Designing a nanobody against a bacterial thioredoxin family protein

A tryptophan just ahead of the cysteine-proline-proline-cysteine motif is the landmark of this site on a thioredoxin family protein from Pseudomonadota. The binder is a nanobody (VHH). All structures and binding outcomes here are computed predictions, not measurements.

Target sequence: MMSVQAINQQQFTELQTLKQGVQLYRFWAPWCPPCRAMGPIYEQVAEMLGTKALFGEVNVDEEPTLSAAHAIRSIPTLVIYKDGSEVKRFSGLMNAKDLQALTEQYL

Starting nanobody: QVQLQESGGGLVQAGGSLRLSCAASGSVSSIYVMGWYRQAPGKQRELVAHSPSGESPKYADSVKGRFTISRDNAKNTVYLQMNSLKPEDTAVYYCNAYVWVGYIGLESYWGQGTQVTVSS

The two are predicted to dock like this:
Amino acid sequence: MMSVQAINQQQFTELQTLKQGVQLYRFWAPWCPPCRAMGPIYEQVAEMLGTKALFGEVNVDEEPTLSAAHAIRSIPTLVIYKDGSEVKRFSGLMNAKDLQALTEQYL
Amino acid sequence: QVQLQESGGGLVQAGGSLRLSCAASGSVSSIYVMGWYRQAPGKQRELVAHSPSGESPKYADSVKGRFTISRDNAKNTVYLQMNSLKPEDTAVYYCNAYVWVGYIGLESYWGQGTQVTVSS
Repeated sequence: MMSVQAINQQQFTELQTLKQGVQLYRFWAPWCPPCRAMGPIYEQVAEMLGTKALFGEVNVDEEPTLSAAHAIRSIPTLVIYKDGSEVKRFSGLMNAKDLQALTEQYL
Repeated sequence: QVQLQESGGGLVQAGGSLRLSCAASGSVSSIYVMGWYRQAPGKQRELVAHSPSGESPKYADSVKGRFTISRDNAKNTVYLQMNSLKPEDTAVYYCNAYVWVGYIGLESYWGQGTQVTVSS
């Protein structure tokens, strides 16, 4: 599946228990204009790289505990995990070229 | 920086009403949305109501028809009118604001919380 996956607390825990692979998590909200602008960009990169990494998204209104555990103070925020550890985060709108390049650094 | 100050919490009998207020100060010109969240003991913090700029307010299903959010933009203040209160509305209520950061993101700010206790 190359589409972006909505991630809740239980799914995040299951994904990180394996301590392997690359996962991206985009923290966002539906009412957030720059988050909405990032949506198509994130989907585009997920189509290109989705066989090599999981592209997840976390709605901060629906997942307040997960958002608090990551100390999310701004949205959109991208958090990249590799092999069970956070390796990078970036806040704010990012274009597709930059998102692709950033993701590829950790593949 | 934005600072948020809640007021209006307290103890009320079931069926009663309270009005919460939250005043914003500091760099208030960039506030995009103000709203209310609540956290009951042993539960996750949950959205109660948002008042996004230029859009209709949004409410959690559990409070629709009983709670009303409103904004006074001249005073940078958001209100939550809570009617027909139930014991399950007992929680700490937090004011929240999201403000623009360089047009590319929104940064959140939280008040200290105000306790609402609804006795049966």

Residues are numbered sequentially along each chain, not by an antibody scheme. Every substitution is in the binder, and each mutant is built on and compared with the best design so far.

1. Problem: Does E55W, in CDR2, strengthen binding? Solution: No, predicted binding gets weaker. The glutamate only grazes target R36, while the tryptophan lies against target W31 and R36. Losing a negative charge near the arginine may cost more than the added packing returns. E55 stays.

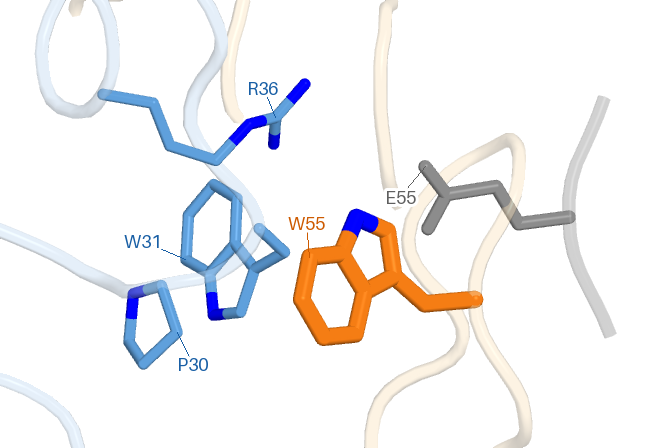
E55W near target P30, W31 and R36, with the old side chain gray, the new one orange and target residues blue. The close-ups each come from a single predicted structure, whose polar contacts are dashed; the text follows the consensus of the predictions, so the two can differ.

2. Problem: Is the CDR2 mutant H50N a better binder than the starting design? Solution: No, they are predicted to be on par. The histidine packs against and hydrogen-bonds to target W31; the asparagine bonds to target D61 instead. With small gains and losses elsewhere, the exchange seems to even out. H50 stays.

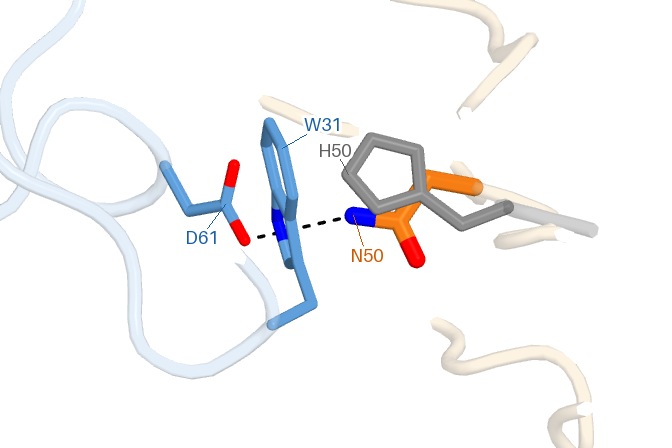
H50N with target W31 and D61.

3. Problem: If L106Q is made in CDR3, does binding suffer? Solution: Yes, predicted binding suffers badly. The leucine rests against target W31 and C32, and its backbone hydrogen-bonds to that of target I75. With glutamine, the complex cannot be modelled reliably. A polar amide probably suits this hydrophobic spot poorly, and L106 stays.

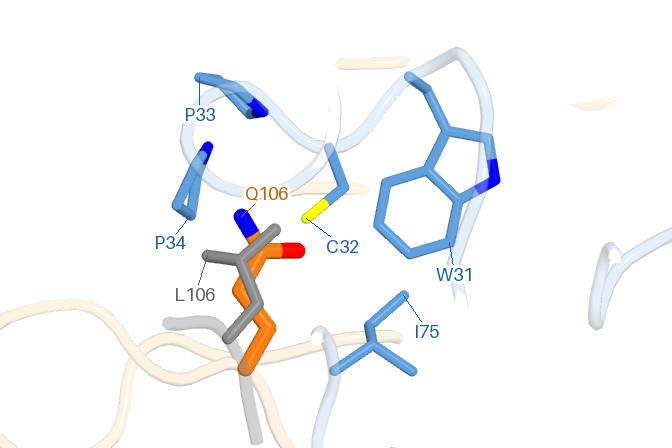
L106Q with target W31, C32, P33, P34 and I75.

4. Problem: Is S108A, in CDR3, neutral for binding? Solution: No, it is predicted to be beneficial. Alanine keeps the main-chain hydrogen bond to target R73 but loses the serine's additional bond to that backbone. Framework Y37 and Q44 gain packing against target D61 and P64, respectively, so the binder may settle more favorably. This mutant becomes the best design so far.

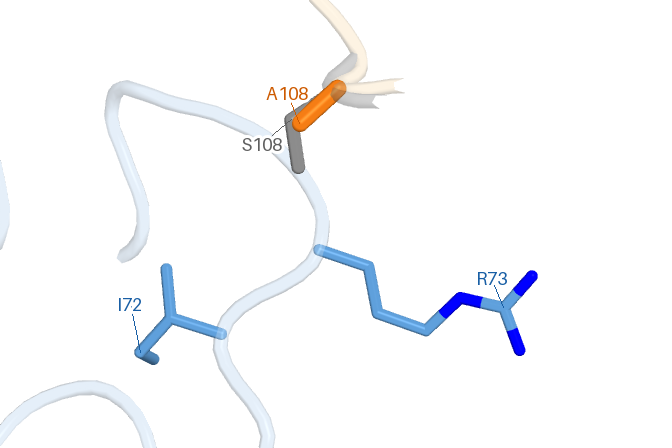
S108A beside target I72 and R73.

5. Problem: Does G105H, in CDR3, strengthen binding? Solution: No, predicted binding stays about the same. Glycine only skims target P34, I75 and P76, whereas histidine reaches target S74, S91 and G92. There appears to be room for a side chain here, but filling it brings no clear reward. The substitution is dropped.

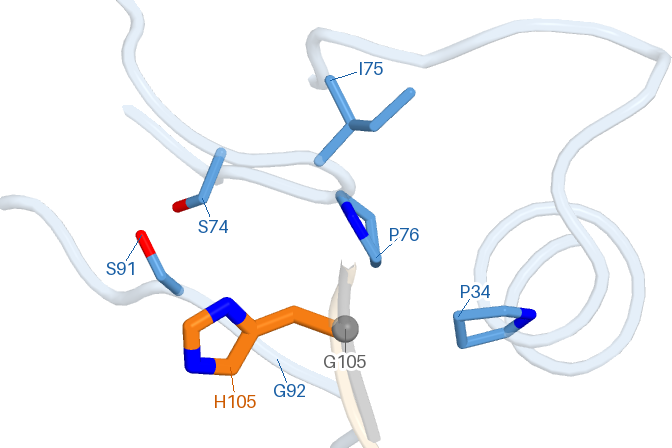
G105H among target P34, S74, I75, P76, S91 and G92.

6. Problem: Does pairing I104D with G105E in CDR3 give a better binder? Solution: Yes, it is the better binder in the prediction. Like isoleucine, D104 packs against target G92 and L93 and hydrogen-bonds to the L93 backbone, though no longer through its own main chain. E105 bonds to target S74 and lies against S74 and S91, while binder L106 loses contact with target W31. The new polar interactions may help, but neither substitution can be credited alone. Both join S108A in the best design so far.

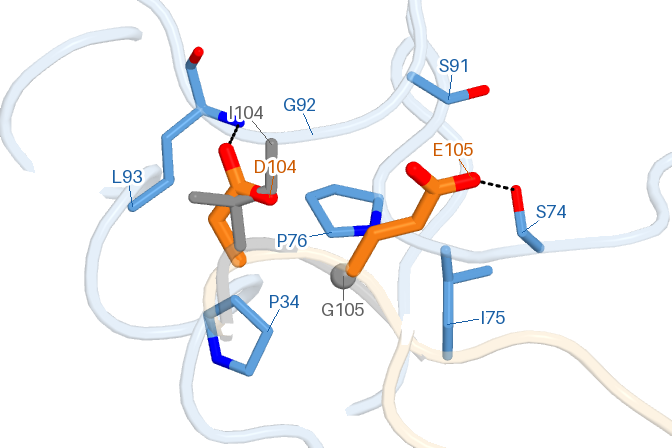
I104D and G105E with target P34, S74, I75, P76, S91, G92 and L93.

7. Problem: If Y32H in CDR1 is combined with D104G, does binding suffer? Solution: Yes, it is expected to suffer. H32 keeps the tyrosine's contact with target P33 and adds a hydrogen bond to the target W31 backbone. G104 bonds to target L93 through its main chain but gives up the packing against G92 and L93. That loss may matter, although the two effects cannot be separated. Neither substitution is kept.

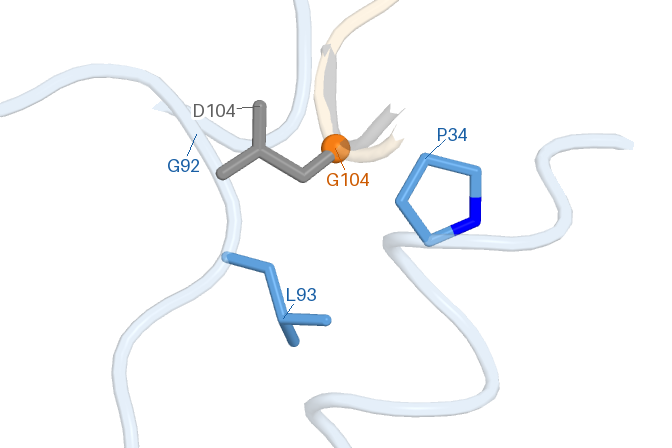
D104G with target P34, G92 and L93.

8. Problem: Is E107F, in CDR3, a neutral change? Solution: Yes, it is predicted to be neutral. The glutamate forms a salt bridge with target R73 in the starting design, but by now it only packs against target S74. Phenylalanine touches both residues, which suggests that this position can do without its charge. E107 stays.

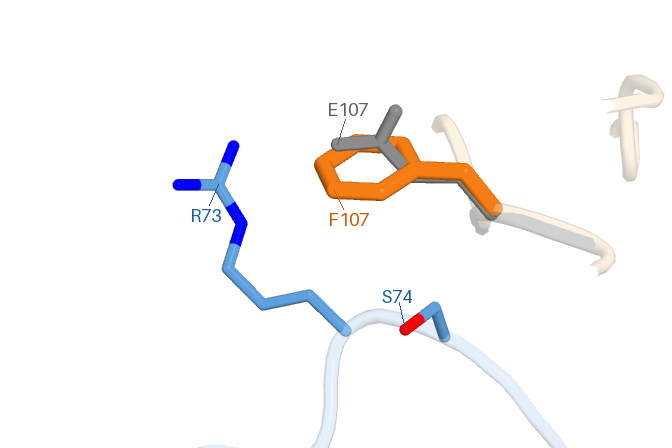
E107F beside target R73 and S74.

9. Problem: Does Y98M, in CDR3, strengthen binding? Solution: No, modelled binding gets weaker. Both side chains contact target W31 and I75, so the partners alone do not explain the drop. A flat, rigid ring may fit there better than a flexible chain. Framework Q44 also loses its hydrogen bond to the target T65 backbone. Y98 stays.

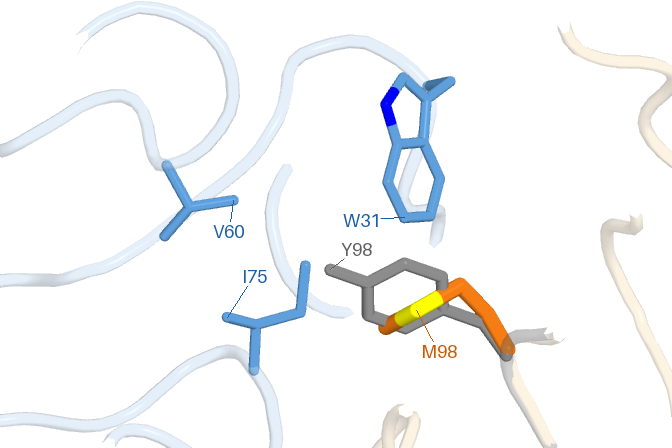
Y98M with target W31, V60 and I75.

10. Problem: Is the L106Y mutant a better binder than the best design so far? Solution: No, it is predicted to be far poorer. Leucine now sits against target C32 and P34. Tyrosine adds W31 and P33 and keeps the backbone bond to I75, but binder Y32 loses target P33 and the framework contacts shift. The ring may be too bulky for the space. L106 stays.

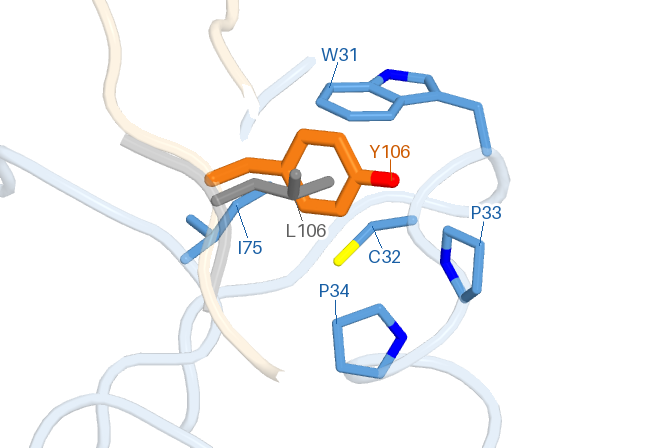
L106Y with target W31, C32, P33, P34 and I75.

11. Problem: If L106M is made, does binding suffer? Solution: Yes, computed binding suffers. Methionine retains the leucine's contacts and adds target W31, while the framework contacts rearrange around target D61, P64 and T65. Hydrophobicity alone seems insufficient, and leucine's branched shape may matter too. L106 stays.

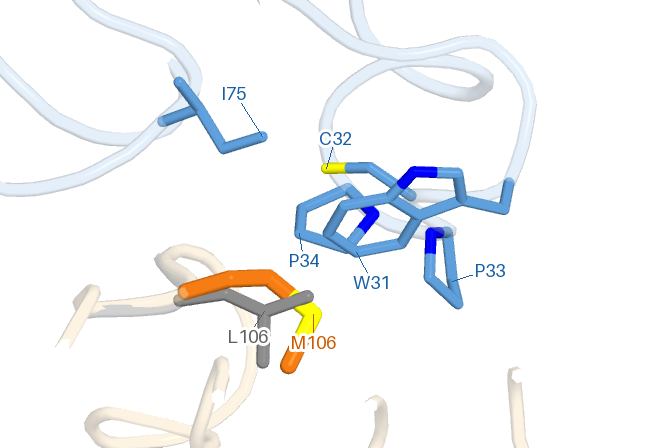
L106M with target W31, C32, P33, P34 and I75.

12. Problem: Is E105M neutral for binding? Solution: Yes, the prediction is neutral. Methionine gives up the hydrogen bond and packing with target S74 and lies against target S91 and G92, while binder L106 regains target W31. The glutamate thus looks replaceable, which hints, without proving it, that D104 matters more in mutant 6. E105 stays.

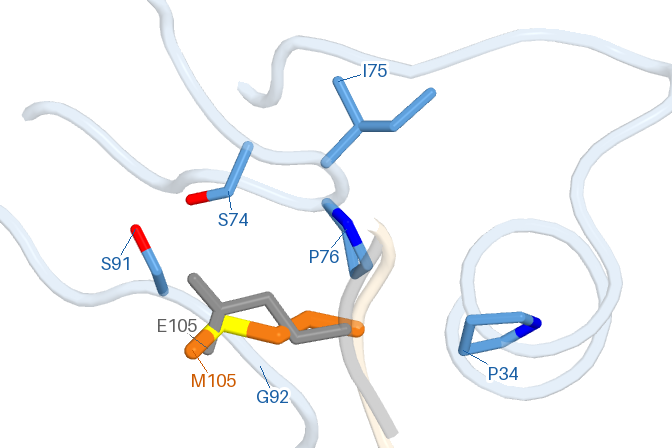
E105M among target P34, S74, I75, P76, S91 and G92.

13. Problem: Do Y98H and D104Y together strengthen binding? Solution: No, predicted binding weakens. H98 keeps target W31 but no longer reaches I75. Y104 packs against target L93 and bonds to it through the main chain, but loses G92. Either loss could be responsible, and neither substitution is kept.

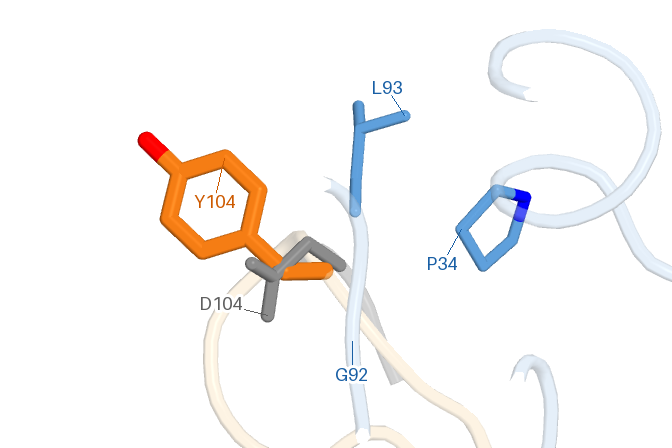
D104Y with target P34, G92 and L93.

14. Problem: Does combining H50Y with L106F give a better binder? Solution: No, the modelled binder is much poorer. Y50 packs against target W31, as histidine does. F106 spreads onto target W31 and P33, and framework Q44 loses its hold on target P64 and T65. The resemblance to L106Y suggests crowding, though H50Y may contribute. Both are dropped.

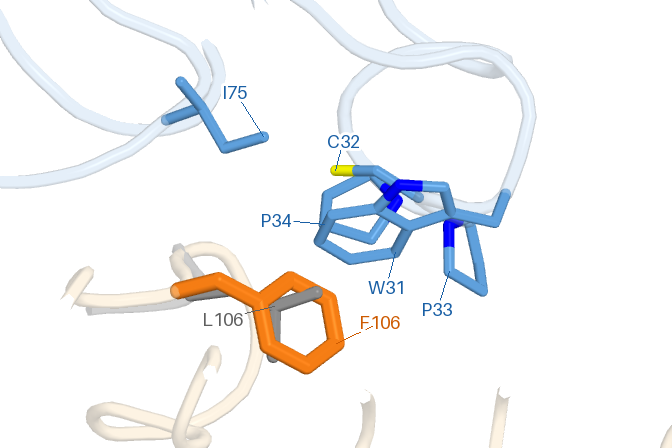
L106F with target W31, C32, P33, P34 and I75.

15. Problem: If D104L and E107W are made together, does binding suffer? Solution: Yes, it is predicted to suffer. L104 keeps target L93, with a main-chain hydrogen bond, but loses G92. W107 touches target R73 and S74, as the tolerated phenylalanine does. That points tentatively to position 104, although tryptophan is larger and is not tested alone. Neither is kept.

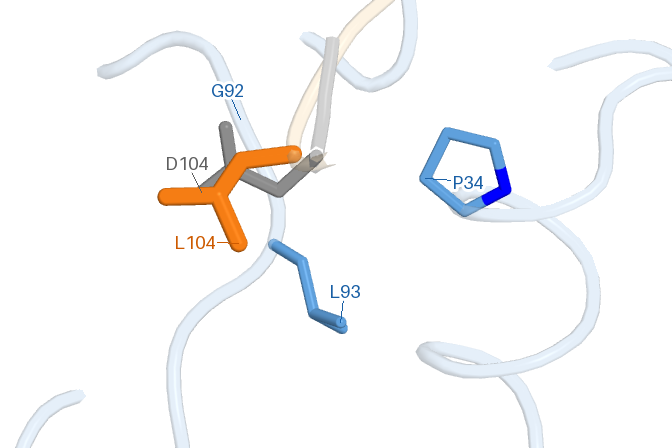
D104L with target P34, G92 and L93.

16. Problem: Is Y98L together with E107R a neutral change? Solution: No, it is predicted to be strongly detrimental. L98 keeps target W31 but loses I75, and binder V33 also loses W31. R107 still packs against target S74 but brings a positive charge near target R73. Poorer packing and repulsion could both contribute. Both substitutions are dropped.

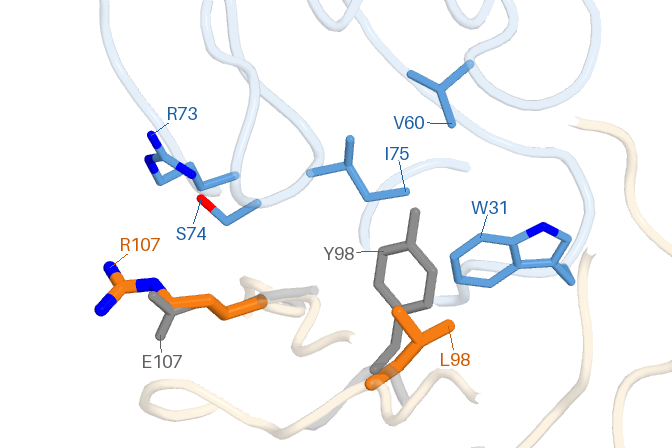
Y98L and E107R with target W31, V60, R73, S74 and I75.

17. Problem: Does L106S strengthen binding? Solution: No, predicted binding gets far weaker, and no dependable bound structure emerges. Small, polar serine presumably cannot replace the leucine's packing against target C32 and P34. L106 stays.

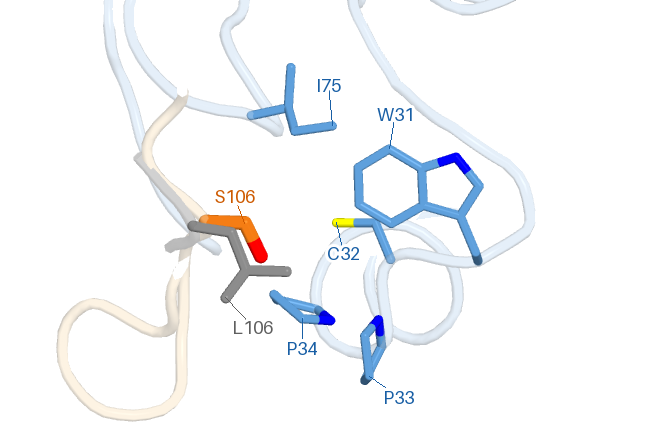
L106S with target W31, C32, P33, P34 and I75.

The best design overall is mutant 6, carrying I104D, G105E and S108A. It is predicted to bind far better than the starting nanobody, and its interface is modelled with confidence.

Final nanobody: QVQLQESGGGLVQAGGSLRLSCAASGSVSSIYVMGWYRQAPGKQRELVAHSPSGESPKYADSVKGRFTISRDNAKNTVYLQMNSLKPEDTAVYYCNAYVWVGYDELEAYWGQGTQVTVSS

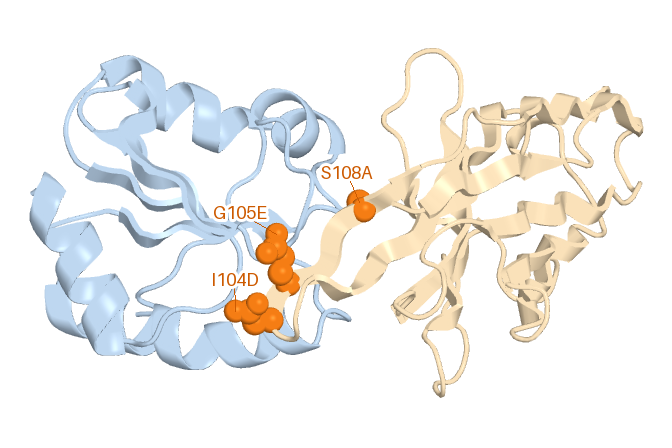
The final complex, with the target pale blue, the binder pale orange and the side chains that differ from the start as orange spheres.

Against this target, the predictions favor hydrophobic packing of the right shape around W31, C32, P33 and P34. Binder position 106 is the most demanding and prefers leucine: methionine does worse, and mutants with polar or aromatic residues there do far worse. Tyrosine is favored at binder position 98, spanning target W31 and I75. Binder Y32, V33, H50 and W100 complete this patch, while framework Y37 and Q44 hydrogen-bond to target D61 and T65.

Along CDR3, the favored design makes backbone hydrogen bonds from L106 to target I75 and from A108 to target R73, with alanine preferred over serine at 108. Aspartate looks best at 104, beside target G92 and L93, though it is only ever changed alongside another residue. Position 105 tolerates varied side chains, and 107 accepts glutamate or phenylalanine. The predictions argue against tryptophan at 55, less certainly against arginine at 107, and against adding bulk simply to touch more of the target.